Fitting a minibinder to an N-acetyltransferase

The target is an N-acetyltransferase, a type of enzyme that transfers an acetyl group to an amine. The site of interest lies where its N-terminal strand runs beside a helix, offering exposed backbone, nonpolar surface and charged side chains.

Target sequence: MSIIHRLAQPDDLNGLLALYRELRPQDAPLRADDARRTLQRLLDDPAIRLVVAAKEDHPIATCMLALIPGLAHQAQPFGVIEHVVTAEPYRGHGVALAMIEYALQLAWRKGCYKVMLLSGQQRTGAHQLYLKAGFDGDRERGFVIRRPEGR

Starting binder, 90 residues: GDDDPPLSAKQKRDVKQLFSNFVFLYRRALRKRGGDEIDADDFRAAGRAFFEEHVSNKRALRALLALAEFALANGSYDEDDDDFNAILDL

Computed backbone of the complex, before any changes:
């Protein structure tokens, strides 16, 4: 059975939520109607490309590509990839790489002048994935601020 | 033919998905061979084989082949492009 790369559809909701539980096991579950409405909002947003890799129409991996418009770079947008996750049974089989390559192709077709992402300092396996996909991990420095607790 | 019903909204999404998968797989295979330039005749032949393997609806197949010609003529495509989407109504 071949893996199909595509944009998410409303019927992917339960599969996507299962993937996000693997990505974020500490998150409390969303209420069902909140999850459904949030997915519909993402699917309707022209700046969002929610990508899935599907086997027999079931999502086994996903990533989110955001297309950020701007006036710099001759009004070419740039892309940001977030929330990359592959279901545990399918890790180590090139699924994430093909999915990231698919997302990059979407970005280039949209005229993006670059695509960027951040990966945790200690996630060496993920770093190798992104290097293989063509990302440069050495030219830029990432800065992240988290919302302070209790503020 | 001309007597077939127009593609439904679902059929149009499926056509666009299949076309996108073909282009992705084709370009990926090309890069693995060390190439980066598309040979139009090779692209057409590979596309026809891929599309025929995946669809039997004649109007869908015709749309897919026309999308391939659009992509070749323009060197790329954008699924949100009005001209690209007009092909799905032919």
């Amino acid at each position: 059975m071949s893996i199909i790369h595509r944009l998410a559809q409303p019927d992917d909701l339960n599969g996507l939520l299962a993937l996000y539980r693997e990505l974020r096991p500490q998150d409390a579950p969303l209420r069902a109607d909140d999850a459904r409405r949030t997915l519909q909002r993402l699917l309707d947003d022209p700046a969002i490309r929610l990508v899935v890799a599907a086997k027999e129409d079931h999502p086994i991996a996903t990533c989110m590509l955001a297309l950020i418009p701007g006036l710099a770079h001759q009004a070419q947008p740039f892309g940001v990839i977030e929330h990359v996750v592959t279901a545990e049974p399918y890790r180590g089989h090139g699924v994430a790489l093909a999915m990231i390559e698919y997302a990059l192709q979407l970005a280039w077709r949209k005229g993006c002048y670059k695509v960027m992402l951040l990966s945790g300092q200690q996630r060496t396996g993920a770093h190798q994935l992104y290097l293989k996909a063509g990302f440069d991990g050495d030219r830029e420095r990432g800065f992240v601020i988290r919302r302070p607790e209790g503020r | 033919g001309d007597d077939d019903p127009p593609l439904s909204a679902k059929q149009k999404r499926d056509v666009k998905q299949l076309f996108s998968n073909f282009v992705f797989l084709y370009r990926r295979a090309l890069r693995k061979r060390g190439g980066d330039e598309i040979d139009a005749d090779d692209f057409r032949a590979a596309g026809r084989a891929f599309f025929e393997e995946h669809v039997s609806n004649k109007r869908a197949l015709r749309a897919l082949l026309a999308l391939a010609e659009f992509a070749l003529a323009n060197g790329s495509y954008d699924e949100d492009d009005d001209d690209f989407n007009a092909i799905l109504d032919l």

All structures and binding outcomes here are computed predictions, and none has been measured. Each variant is built on and compared with the best design so far, called the reference. At first that is the starting binder, which the modeling cannot place on the target with confidence.

The variant combining R27Q, Y77W and D78E has a predicted target affinity similar to the reference. These substitutions, one in the binder's first helix and two in a loop, leave its placement uncertain, so there are no contacts to interpret. The starting binder remains the reference.

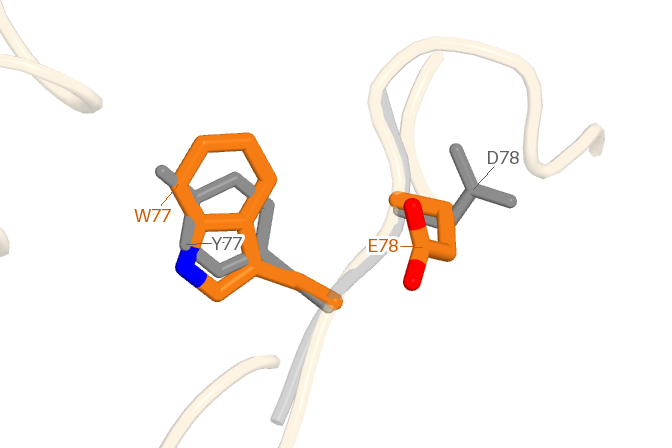
Y77W and D78E, with the old binder overlaid on the new pose, old side chains gray and new ones orange; target residues, blue in the close-ups, are too distant to appear. In every panel, a dashed line is a polar contact in that particular model; the text follows the consensus of the predictions, so the two can differ.

With S20V, V23Y and Y77F, the binder's predicted hold on the target tightens greatly. A definite pose emerges. On the first helix, V20 rests against the target's Y102 and Y23 grazes its Q105 and R109, while F77 in the loop lies against R109. Dropping hydroxyls at 20 and 77 plausibly suits the target's aromatic ring and arginine stem, although no single substitution can take the credit. All three enter the new reference.

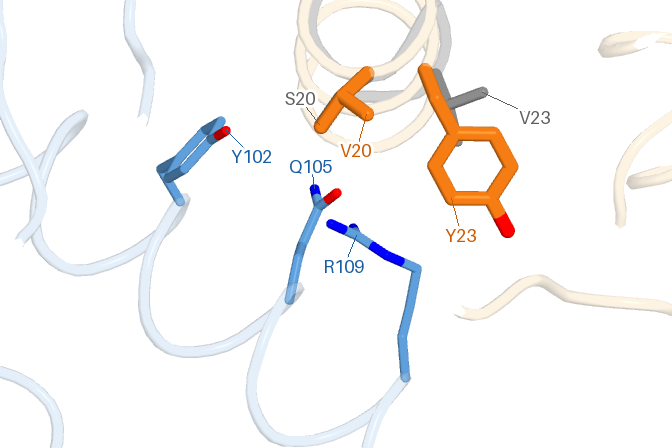
S20V and V23Y beside the target's Y102, Q105 and R109.

Taken alone, the R13F variant is predicted to bind less tightly than the reference. On the first helix, arginine only brushes the target's Q9, whereas phenylalanine packs against it. However, the binder's Q17 loses its hydrogen bond to Q9, which may cost more than the ring earns. R13 stays.

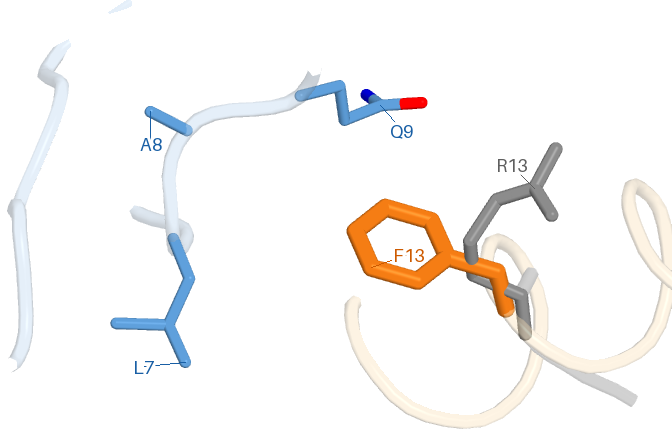
R13F with the target's L7, A8 and Q9.

Variant N21H has a higher predicted affinity than the reference. Asparagine on the first helix already touches the target's I4 and hydrogen bonds to the backbone of its H5. Histidine keeps both interactions and also packs against H5. A flat, polar ring seems to cover more of this strand while still satisfying its backbone. H21 is carried forward.

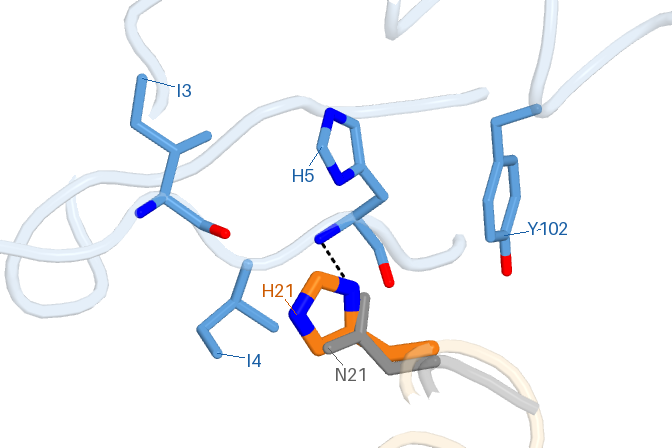
N21H with the target's I3, I4, H5 and Y102.

With R27E, S76L and F77Y, the modeled hold loosens. E27 hydrogen bonds to the target's Q105 and L76 packs against its R109, where both old residues made only glancing contact. Y77 meets R109 as phenylalanine did. Against these gains, the backbone of the binder's F24 loses its hydrogen bond to Q105. That may matter, but the blame cannot be divided, and none of the three is kept.

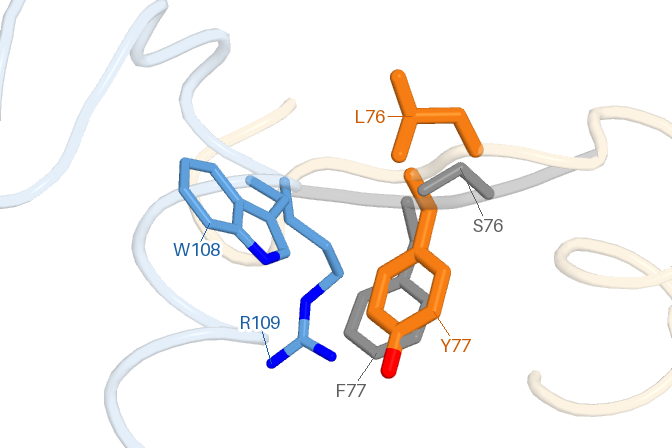
F77Y and S76L near the target's W108 and R109.

On its own, Y23Q is expected to bind far less tightly than the reference. Tyrosine only skims the target's Q105 and R109, and glutamine makes no lasting contact. The larger changes are elsewhere in the binder: F24 loses its bond to Q105, and F77 and E79 lose their packing and salt bridge with R109, although the backbone of S76 gains a bond there. Y23 may help seat the helix and loop together, and it stays.

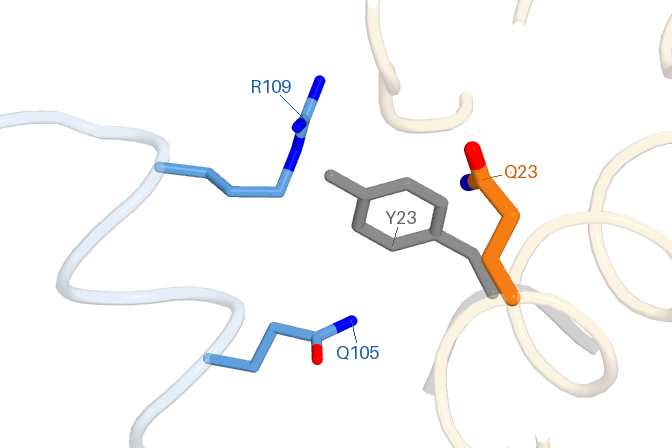
Y23Q beside the target's Q105 and R109.

Variant D78N has a lower predicted affinity than the reference. The loop aspartate packs against the target's K110 and forms a salt bridge with it. Asparagine, similar in shape but neutral, manages only a hydrogen bond. The charge appears useful, and D78 is retained.

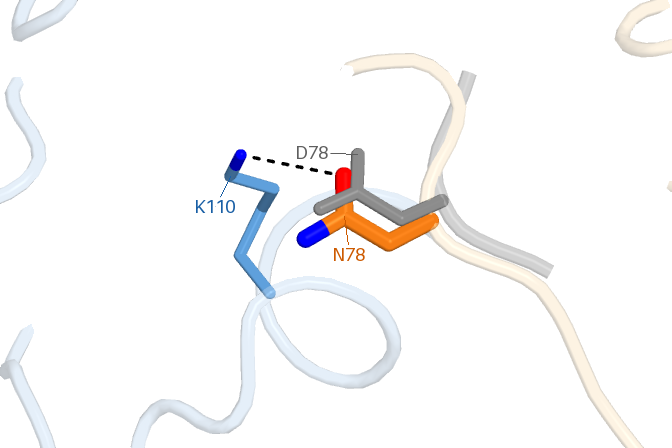
D78N facing the target's K110.

With R27Y, the computed hold is essentially unchanged. Tyrosine lies against the target's Q105, which arginine merely grazed. Added contact at this helix position apparently buys little, so the reference keeps R27.

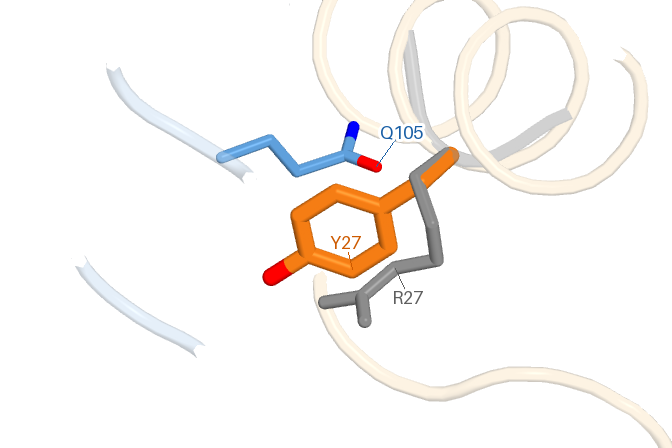
R27Y next to the target's Q105.

By itself, F24M is predicted to bind much less tightly than the reference. Phenylalanine on the first helix reaches both parts of the site, touching the target's H5 on the strand and A98, E101, Y102 and Q105 on the helix. Methionine keeps the backbone bond to Q105 but loses A98 and E101. The binder's R27 and R28 pick up some packing, yet a flexible chain seems a poor replacement for the broad ring. F24 stays.

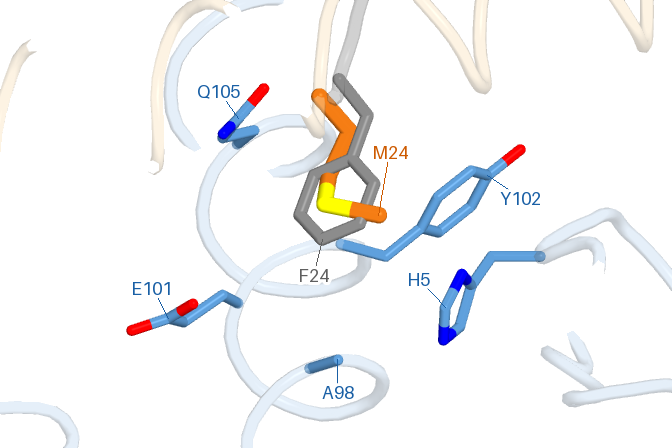
F24M among the target's H5, A98, E101, Y102 and Q105.

Variant F24I has a far lower predicted affinity than the reference. Isoleucine touches the target's Y102, Q105 and R109, giving up H5, A98, E101 and the backbone bond. The binder's V20, R28 and D78 also lose packing, while its D14, Q17 and Y23 find new contacts. The short, branched side chain appears to shift the whole interface, and it is not adopted.

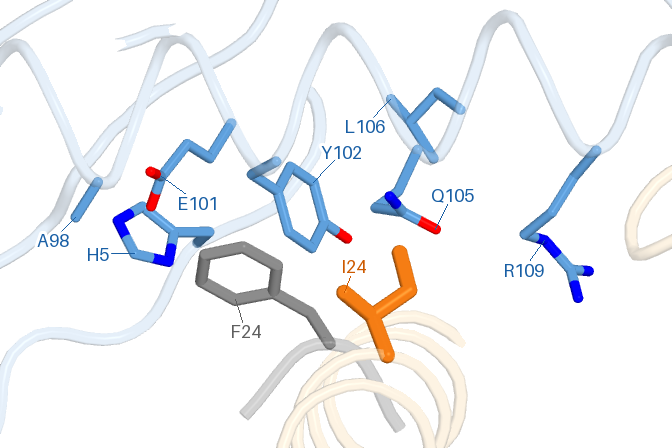
F24I with the target's H5, A98, E101, Y102, Q105, L106 and R109.

With F24L, the predicted hold loosens sharply. Leucine preserves most of the ring's packing partners, and the binder's R28 gains packing on the target's E101. But position 24 no longer reaches the target's A98 or bonds to Q105. Being hydrophobic does not seem sufficient here, and the reference is unchanged.

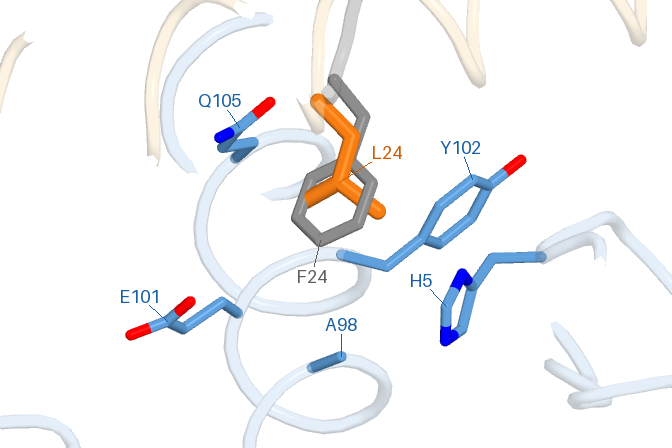
F24L within reach of the target's H5, A98, E101, Y102 and Q105.

Taken alone, F24Y is expected to bind much more weakly than the reference. Tyrosine adds hydrogen bonds to the target's E101 and the backbone of A98, but loses contact with H5. The binder's R28 also loses its packing on A98 and its salt bridge with E101. The hydroxyl seems to displace better interactions than it creates, so phenylalanine remains.

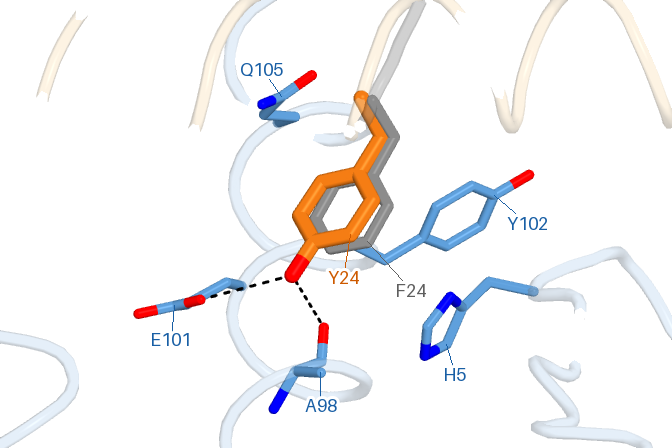
F24Y with the target's H5, A98, E101, Y102 and Q105.

The variant with V20I, D78G and E79D has a much lower predicted affinity than the reference. I20 still meets the target's Y102, but glycine and the shorter acid forfeit the loop's salt bridges from 78 to K110 and from 79 to R109. The binder's F24 loses A98 and its bond to Q105, while Q17 and F77 gain contacts. The missing charge pairs are plausible culprits, though their effect is not isolated. The set is dropped.

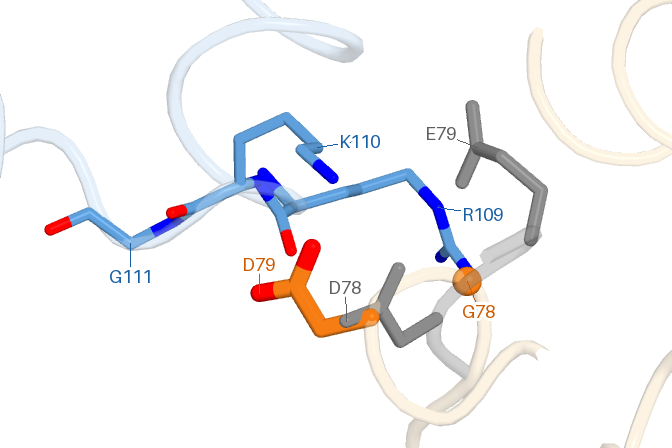
E79D and D78G near the target's R109, K110 and G111, with the old binder overlaid on the new pose.

With D80N, the modeled hold loosens greatly. This loop aspartate forms salt bridges with the target's R49 and K110, whereas asparagine hardly reaches either. A negative charge between these positive side chains probably anchors the loop. D80 stays.

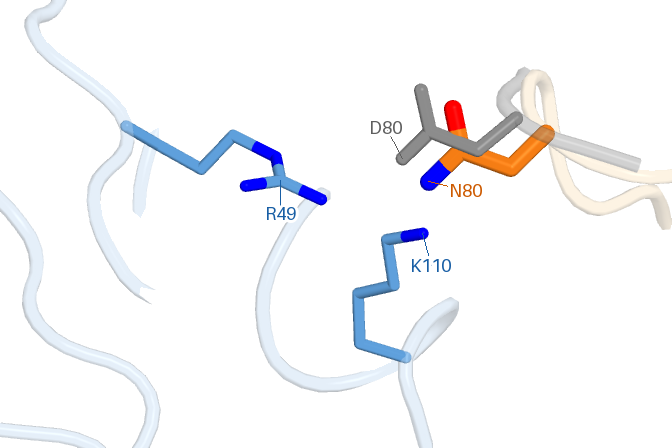
D80N beside the target's R49 and K110.

Alone, H21M is predicted to bind far less tightly than the reference. Methionine still touches the target's I4 but loses the packing on H5, and it cannot reproduce histidine's hydrogen bond to that residue's backbone. This suggests that the strand needs a polar partner, and H21 is kept.

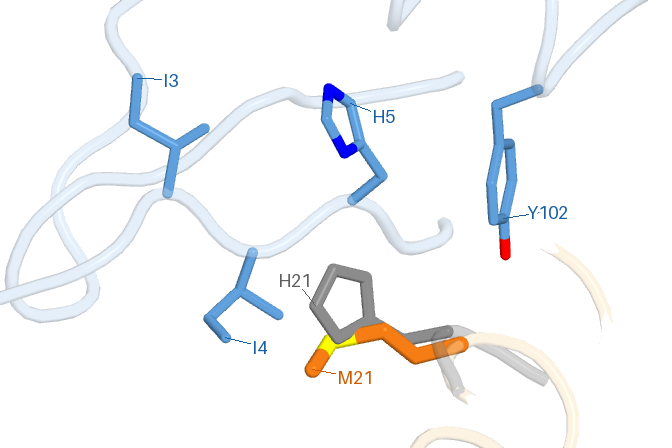
H21M with the target's I3, I4, H5 and Y102.

The variant with H21S, K32R and S76G has a far lower predicted affinity than the reference. Serine keeps the bond to the target's H5 backbone but loses histidine's packing. R32, on the first helix, brings positive charge near the target's K132, and G76 loses a faint touch on R109. The binder's L25 and F50 gain contacts near the target's N-terminus, while V20 and F24 lose some along its helix. Any of these changes could contribute, and the reference stands.

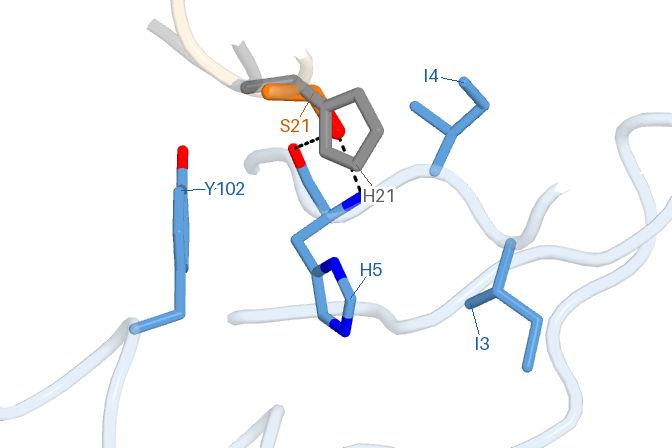
H21S with the target's I3, I4, H5 and Y102.

With R13F, now on a binder carrying H21, the predicted hold tightens. Where arginine brushed the target's Q9, the ring now packs against both L7 and Q9. The binder's K10 gains a hydrogen bond to Q9, and its Q17 settles against L7. Only N21H separates this variant from the earlier R13F, so histidine may position the helix to let the ring reach the nonpolar L7. F13 joins the reference.

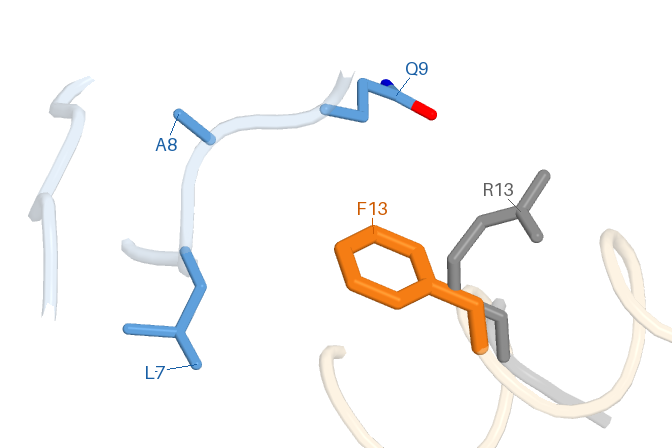
R13F alongside the target's L7, A8 and Q9.

Taken together, F13W, F24W and S76D are expected to bind less tightly than the reference. W13 spreads across the target's R6 through Q9, D76 forms a salt bridge with R109, and the backbone of the binder's F77 bonds to R109 too. W24 keeps phenylalanine's packing partners but loses the bond to Q105, and the binder's R28 leaves the target's A98. Crowding at 24 is possible, but the contacts do not settle the cause. None is carried forward.

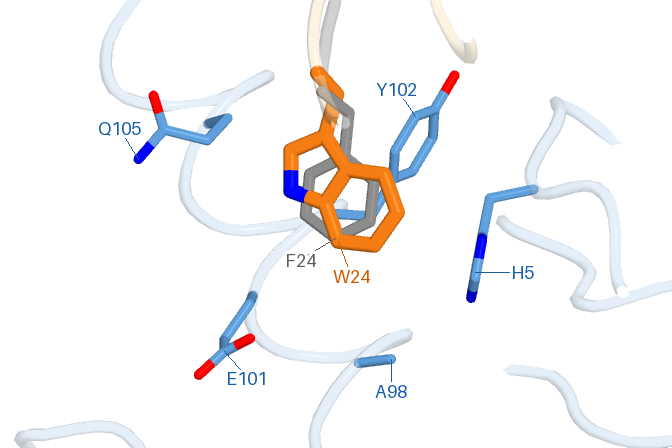
F24W among the target's H5, A98, E101, Y102 and Q105.

The best design overall carries R13F, S20V, N21H, V23Y and Y77F. It has a confidently modeled interface and is predicted to bind far better than the start.

Final binder: GDDDPPLSAKQKFDVKQLFVHFYFLYRRALRKRGGDEIDADDFRAAGRAFFEEHVSNKRALRALLALAEFALANGSFDEDDDDFNAILDL

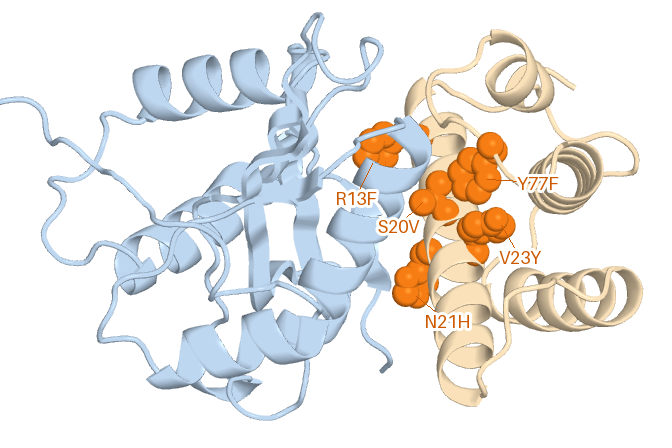
The final complex, with the target pale blue, the binder pale orange and side chains that differ from the start as orange spheres.

For this target, the predictions favor a binder helix spanning strand and helix, with phenylalanine at 24 at its center. Along the target's strand, they favor histidine at 21 for packing and backbone hydrogen bonding, Q17 against R6 and L7, and phenylalanine at 13 once H21 is present. Along the target's helix, the favored design places a small nonpolar V20 on Y102, pairs R28 with E101, and keeps Y23 despite its light contact.

In the binder's loop, the predictions favor F77 against the target's R109 and acids at 78, 79 and 80 facing R49, R109 and K110, with the strongest evidence for D80. They argue against neutralizing D78 or D80, putting methionine at 21 or glutamine at 23, and replacing F24 with an aliphatic side chain or tyrosine. New contacts tend not to help when they displace those already holding the interface together.